# Mutations in a minibinder against an AMP-binding protein

The target was an AMP-binding protein from Enterobacterales.

Target sequence: MATFISPILEALFRHARQAPESTALLCGDRRWSYRRLADRACMMAAALRHAGLKQQAVLLNLQKGPDAVAAMYACWLSGNHYVPIDFSQPTARIERIIAAASPALIVDEGWLSALDGRTDLDGAWPEAIAALGSPSPPFSILQAPQAPRKGCKSPMTC

Starting minibinder sequence: SEEERAFVILSAQLLQWALEFSPHPKAAKAAANIILDLYEEDPATAKEALEKLVEAENKINEAEGEVVIDIPKGKEVIVDTKTGKAVLRKK

In silico complex, binder last:
């Protein structure tokens, strides 16, 4: 089921095509245009595809910020799903969650740094979101504090 | 279904983070809360309203005042980027 995800992805690229230099994200002094967000998300998605990831959990070990948003888009664009880390937890607990999750890939600052200068990736914007296929459904997203995935609590009141 | 719930939760996380870093975070949050309230009463209309809201994102980001977003069933969401408030009303 990707019906609510498809509009979110379509809107990103609609805005990037129609108003590429308009502000999409503003984080302190950092301003990302729609072009930059779309470009970044597509490059990350290309890297995930190049690594052979399909319908896998990708752990996001990133602070809140524009790169984390781009990584979330990239997971959907590549047919995967994300599991963000809750940095309000103690470091030792975060490390145990990562070890228990056994994610297919961890996106962290080092992974992002290694992305720069890659010339083997096709980071082109998709022409149609419907052609990307559905990401794998994240069943068993989160259990109580020991779970590697976020639990299935409703988005509002669940 | 559990699968549907998981996709809704992950989508809400993406929107929350994207809205937090939008140019008008208070206005964007107010509009999103209207969609969430609508979801409890009429989920199909709320899904369509979400589509209209994300389509209008750039219009909201660039606005200096009121933005009107048409949603299904003769309703509209009015977002004021200067006050950070939003309301749902019948057209």
């Amino acid at each position: 089921m990707a019906t609510f995800i498809s509009p979110i992805l379509e809107a990103l690229f609609r805005h990037a095509r129609q108003a590429p230099e308009s502000t999409a994200l503003l984080c302190g002094d950092r301003r990302w245009s729609y072009r930059r967000l779309a470009d970044r998300a597509c490059m990350m998605a290309a890297a995930l595809r190049h690594a052979g990831l399909k319908q896998q959990a990708v752990l996001l070990n990133l602070q809140k910020g524009p790169d984390a948003v781009a990584a979330m888009y990239a997971c959907w664009l590549s047919g995967n799903h994300y599991v963000p880390i809750d940095f309000s937890q103690p470091t030792a607990r975060i490390e145990r969650i990562i070890a228990a999750a056994s994610p297919a890939l961890i996106v962290d600052e080092g992974w992002l740094s290694a992305l720069d200068g890659r010339t083997d990736l096709d980071g082109a914007w998709p022409e149609a979101i419907a052609a990307l296929g559905s990401p794998s459904p994240p069943f068993s997203i989160l259990q109580a504090p020991q779970a590697p995935r976020k639990g299935c609590k409703s988005p509002m009141t669940c | 279904s559990e699968e549907e719930r998981a996709f809704v939760i992950l989508s809400a996380q993406l929107l929350q983070w994207a809205l937090e870093f939008s140019p008008h975070p208070k206005a964007a949050k107010a509009a999103a809360n209207i969609i969430l309230d609508l979801y409890e009463e009429d989920p199909a209309t709320a899904k369509e309203a979400l589509e209209k809201l994300v389509e209008a994102e750039n219009k909201i980001n660039e606005a200096e005042g009121e933005v009107v977003i048409d949603i299904p069933k003769g309703k509209e969401v009015i977002v004021d980027t200067k006050t950070g408030k939003a309301v749902l009303r019948k057209k």

All structures and binding effects were computed, and would need to be confirmed by experiment.

## A18V

Ala18, in the binder's first helix, only grazed target Leu25 and Val69. When it was mutated to valine, predicted binding improved. Val18 reached target Tyr73, and binder Trp17 and Phe21 both gained contact with target Val69, although binder Val54 lost target Pro7. The larger side chain probably filled a hydrophobic space that alanine had left open. This variant became the template, the design on which further mutations were made.

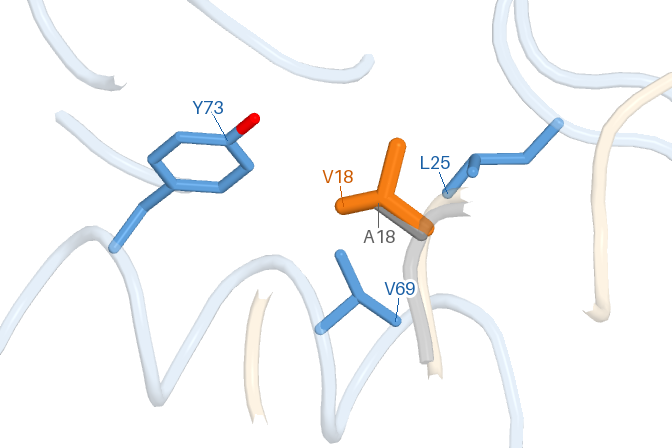
A18V with target Leu25, Val69 and Tyr73, showing the old side chain in gray, the new one in orange and target residues in blue. Here and below, any dashes link polar atoms that lie close in one sampled model; the description keeps to bonds found in a majority of the models.

## E51P

Glu51, in the binder's third helix, rested against target Pro7. Where E51P was made, the computed affinity fell steeply. Proline still touched target Pro7, so the contacts did not explain the loss. Proline lacks the amide hydrogen needed for helical hydrogen bonding and may have strained the helix. The template was kept.

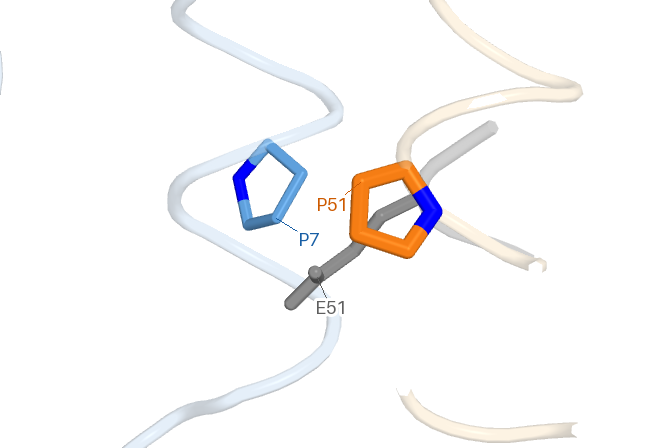
E51P beside target Pro7.

## F7Y

Phe7 of the binder's first helix lay against target Trp76, Pro135 and Pro137. In the model, F7Y appeared to leave the binder worse at binding the target. Tyr7 still met target Trp76 and Pro137 and formed a hydrogen bond to the backbone of Pro135, but binder Glu2 lost target Leu142 and binder Leu10 lost target Pro84. The new bond may not have repaid the cost of placing a hydroxyl in nonpolar surroundings. Phe7 was retained.

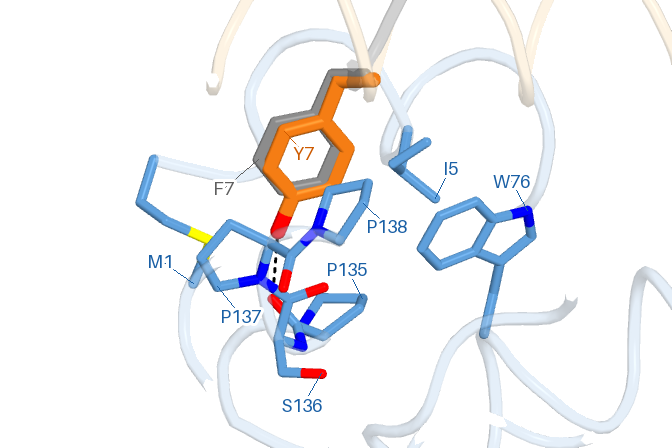
F7Y among target Ile5, Trp76, Pro135, Pro137 and Pro138.

## P23W

Pro23, in the loop after the binder's first helix, touched target Thr23. The P23W form was predicted to grip the target far less tightly. It could not be placed reliably on the target, so its contacts were unknown. Proline's rigidity may have shaped the loop, or tryptophan may have been too bulky for the site. The mutation was dropped.

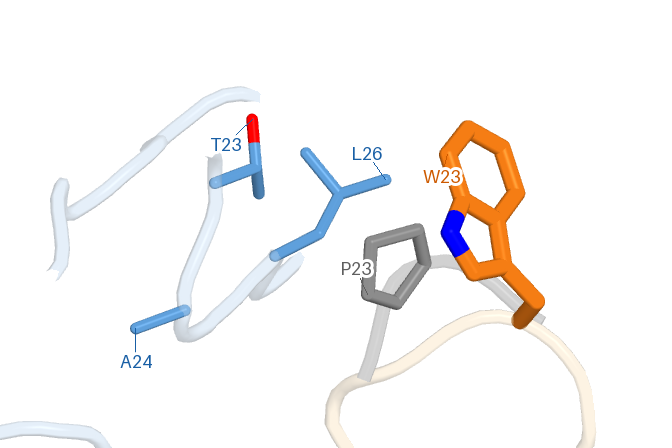
P23W near target Thr23, Ala24 and Leu26.

## L14I, V18Y and L36T

In the binder's first helix, Leu14 contacted target Met72 and Tyr73, and Val18 also met Tyr73. Leu36, in its second helix, had no persistent target contact. As far as predicted binding went, combining L14I, V18Y and L36T was severely detrimental. No dependable bound structure emerged. Crowding near target Tyr73 or weaker packing within the binder could have contributed, but no single mutation could be blamed. The template was unchanged.

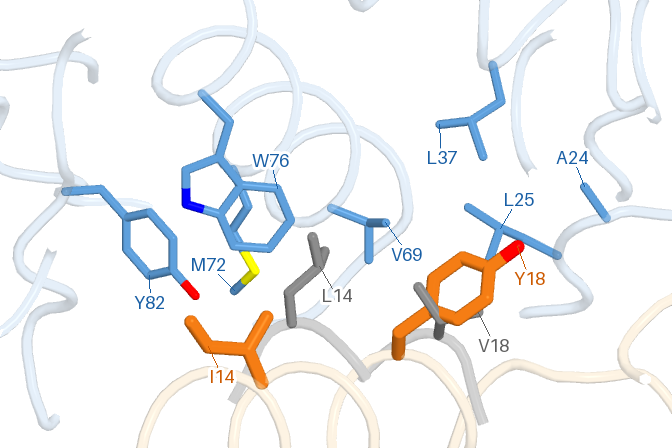
L14I and V18Y with target Leu25, Val69, Met72, Trp76 and Tyr82.

## A12I

Ala12, in the binder's first helix, made no lasting contact with the target. With isoleucine in its place, modelled binding improved. Ile12 only brushed target Phe4, but binder Ala6 and Phe7 gained contact with target Pro138, and binder Val54 regained target Pro7. The benefit may therefore have come from better seating of the helices as well as from the added nonpolar surface. A12I joined A18V in the template.

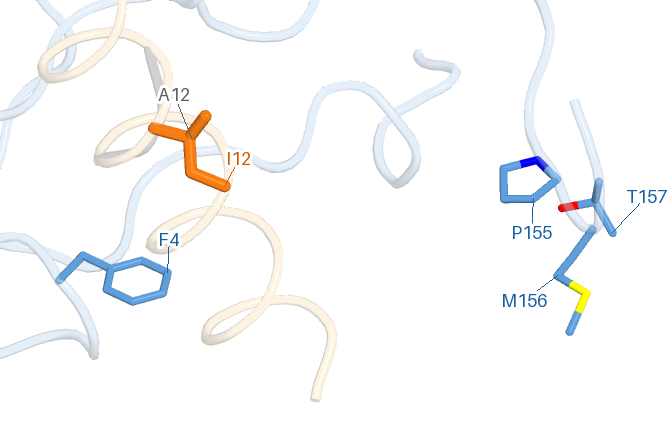
A12I with target Phe4, Pro155, Met156 and Thr157.

## L14F

Binder Leu14 sat among target Ile8, Met72 and Tyr73. Where L14F was made, the predicted affinity declined. Phe14 kept those partners and added target Trp76 and Tyr82, but binder Phe7 lost Trp76 and binder Leu10 lost its packing against Tyr82. Binder Ala6 also parted from target Pro138. The ring seemed to gain contacts at its neighbors' expense, and the template kept leucine.

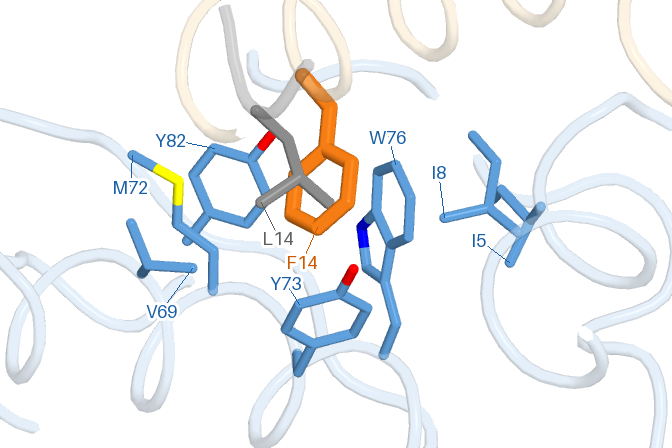
L14F among target Ile8, Met72, Tyr73, Trp76 and Tyr82.

## R5A, L14V and K47R

Binder Arg5, in the first helix, had no regular partner on the target, while Leu14 met target Ile8, Met72 and Tyr73. Binder Lys47, in the third helix, lay against target Thr3 and Phe4. In the model, R5A, L14V and K47R together appeared to leave the binder much worse at binding. Its position on the target was too uncertain to assign contacts. Valine may have been too short for leucine's pocket, though its effect was not isolated. None of these mutations was kept.

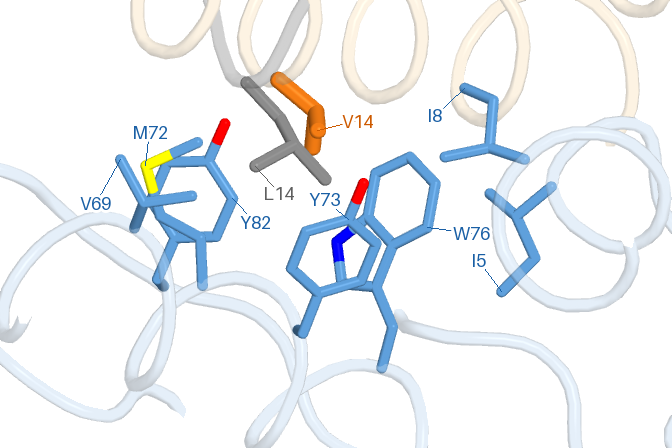
L14V with target Ile8, Val69, Met72 and Tyr73.

## E62D

Glu62, in the binder's third helix, formed a hydrogen bond with target Ser22. The E62D form was computed to hold the target less tightly. Asp62 made only marginal contact with Ser22, while binder Asn58 lost target Tyr34 and binder Leu10 lost target Pro84. Aspartate has the same charge but is one methylene shorter, so reach probably mattered here. Glu62 stayed in the template.

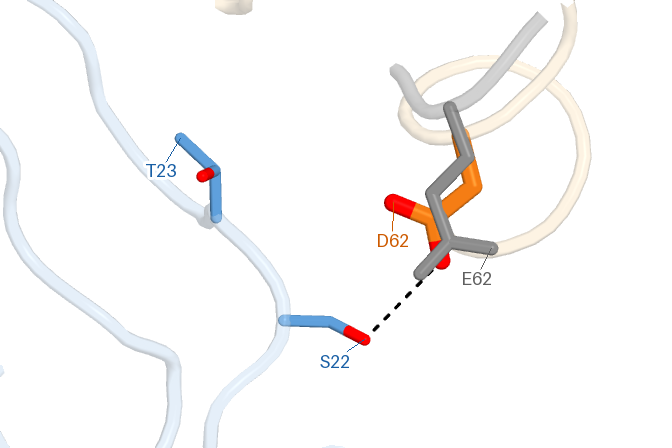
E62D beside target Ser22 and Thr23.

## L14Y

This variant put tyrosine in place of binder Leu14, which touched target Ile8, Met72 and Tyr73. For predicted binding, L14Y was strongly detrimental. Tyr14 kept only Ile8 of those partners, the binder shifted on the target, and its Leu10 lost a backbone hydrogen bond to target Tyr82. The pocket apparently could not accommodate a large ring with a polar tip. The variant was set aside.

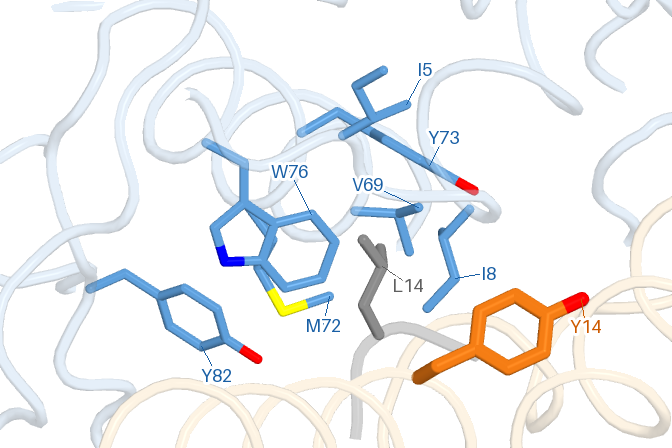
L14Y among target Ile8, Met72, Tyr73, Trp76 and Tyr82.

## E3D, L50V and N58Q

Glu3, early in the binder's first helix, touched target Pro137. In its third helix, Leu50 met target Phe4, and Asn58 met target His15 and Tyr34. When E3D, L50V and N58Q were made together, predicted binding improved.

Asp3 only skimmed target Pro137 and Pro138, Val50 contacted target Ile8 instead of Phe4, and Gln58 kept target His15 alone. Binder Leu15 and Val54 also gained target Ile8, while some contacts with target Ala2, Phe4 and Pro7 disappeared. Closer hydrophobic packing around Ile8 was a plausible cause, but the credit could not be divided among the mutations. All three entered the template.

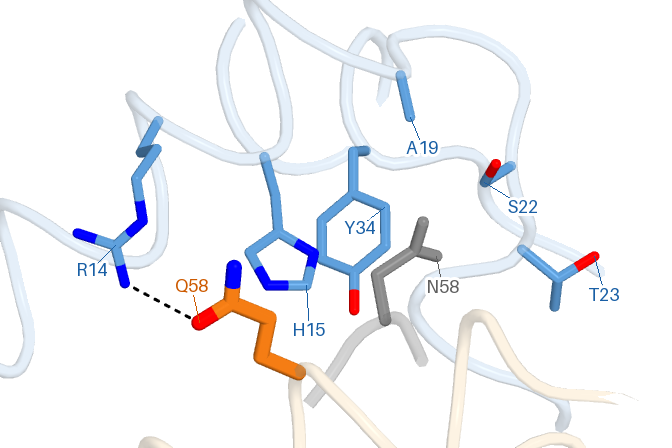
N58Q with target Arg14, His15, Ala19 and Tyr34.

## S11Q

Ser11, in the binder's first helix, lightly touched target Phe4, Ile5, Ile8 and Tyr82. Where S11Q was made, the expected affinity dropped sharply. Gln11 formed a hydrogen bond with target Ser6 and lay against Ile8, but the binder moved, separating its Leu10 side chain from target Tyr82 and its Phe21 from target Val69. Serine's light contacts probably marked a confined space with little room for a longer side chain. Ser11 was retained.

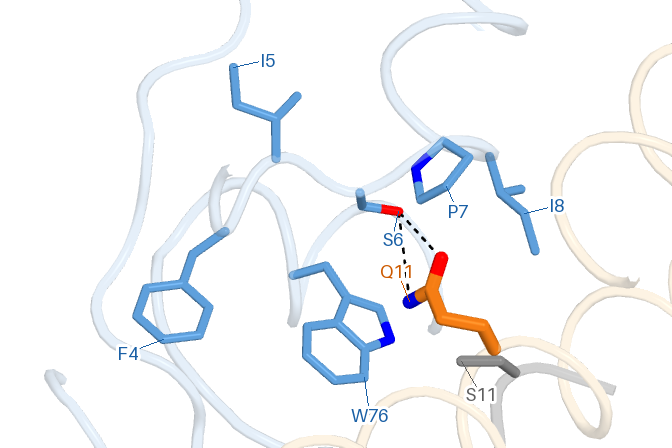
S11Q with target Phe4, Ile5, Ser6 and Ile8.

## D3E, L14F and E41K

Binder Asp3 grazed target Pro137 and Pro138, Leu14 met target Met72 and Tyr73, and Glu41, in a binder loop, had no stable target contact. In the model, D3E, L14F and E41K appeared to leave the binder far worse at binding. Glu3 rested on target Pro137, Phe14 added target Ile8, Val69 and Trp76, and Lys41 found no lasting partner. The binder shifted, losing the Leu10 backbone bond to target Tyr82 and the Val18 contact with target Tyr73. This fitted crowding by Phe14, although the other mutations may have contributed. The template was unchanged.

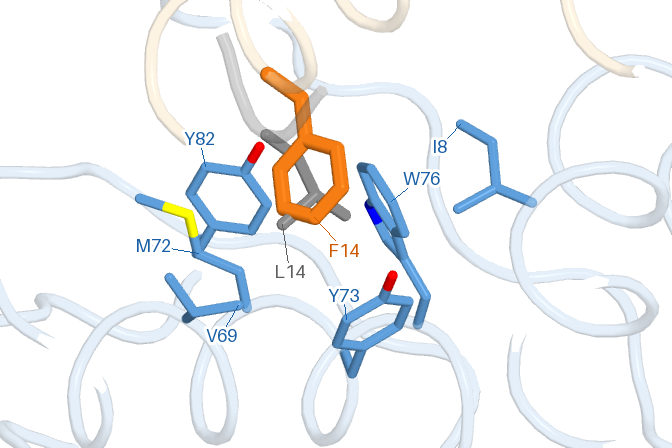
L14F with target Ile8, Val69, Met72, Tyr73 and Trp76.

## F7Y, L14F and K47M

On the binder, Phe7 contacted target Ile5, Trp76 and Pro138, Leu14 met target Met72 and Tyr73, and Lys47 met target Thr3 and Phe4. The form carrying F7Y, L14F and K47M was predicted to grip less tightly. Tyr7 again bonded to the backbone of target Pro135 but lost Trp76, Phe14 added target Ile8, and Met47 kept lysine's partners. Binder Leu10 lost its bond to target Tyr82, and binder Val18 lost target Tyr73. Both aromatic mutations had been unfavorable alone on earlier templates, so they were likely contributors, while the effect of K47M remained unknown. None was carried forward.

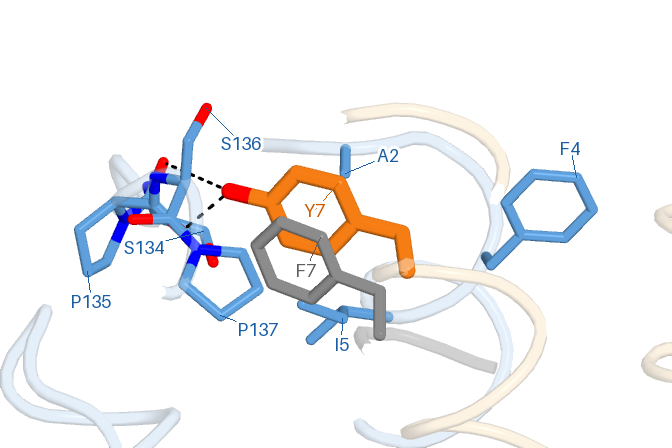
F7Y with target Ile5, Pro135, Ser136 and Pro137.

## L14F on the updated template

Binder Leu14, which lay against target Met72 and Tyr73, was the only residue mutated in this variant. As far as modelled binding went, L14F was detrimental. Phe14 added target Ile8 and Trp76, but binder Leu10, Trp17 and Val18 lost target Trp76, Val69 and Tyr73, respectively. As before, the ring appeared to disturb the packing of its neighbors, and leucine was kept.

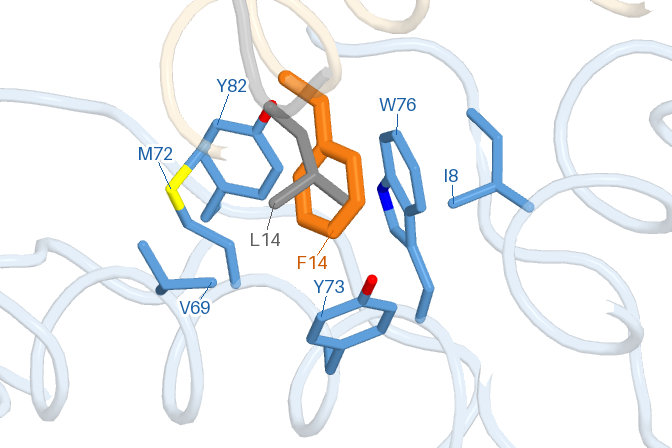
L14F among target Ile8, Val69, Met72, Tyr73, Trp76 and Tyr82.

## The design with E3D, A12I, A18V, L50V and N58Q

The best design carried these five mutations. It was predicted to bind far better than the starting minibinder, and its interface was modelled with confidence.

Final sequence: SEDERAFVILSIQLLQWVLEFSPHPKAAKAAANIILDLYEEDPATAKEAVEKLVEAEQKINEAEGEVVIDIPKGKEVIVDTKTGKAVLRKK

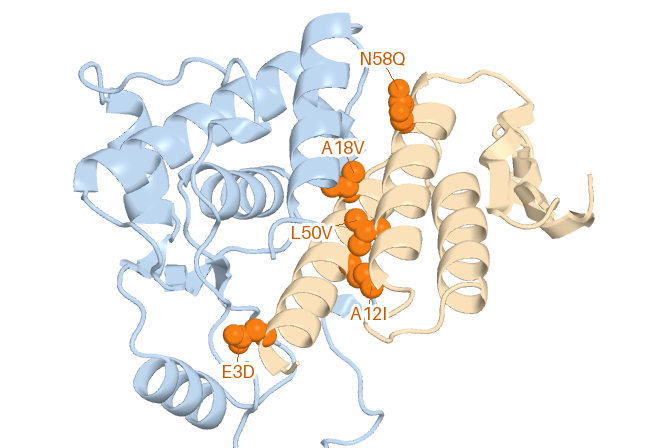
The final complex, with the target in pale blue, the binder in pale orange and the side chains that differ from the start as orange spheres.

## What the predictions favored

The predictions favored a largely hydrophobic face on the binder's first helix. Its Phe7 and Leu10 covered target Trp76, its Leu14 and Val18 met target Tyr73, and its Trp17 and Phe21 lay against target Lys64 and Val69. Polar links ran from the binder's Leu10 backbone to target Tyr82 and from its Phe21 backbone to that of target Leu26, while binder Glu20 formed a salt bridge with target Lys64. In the third helix, binder Val50 and Val54 joined first-helix Leu15 around target Ile8, and the binder's polar Glu57, Gln58 and Asn61 faced target His15 and Tyr34. Many of these positions were never varied individually.

Among those that were, the predictions preferred phenylalanine at binder position 7, a small residue at 11, branched nonpolar residues at 12 and 18, leucine at 14, proline at 23 and the reach of glutamate at 62. They disfavored a ring hydroxyl at 7, a longer side chain at 11, aromatic rings at 14, tryptophan at 23 and proline within the helix at 51. Added bulk was predicted to help where neighboring residues also gained packing, and to hurt where it displaced them.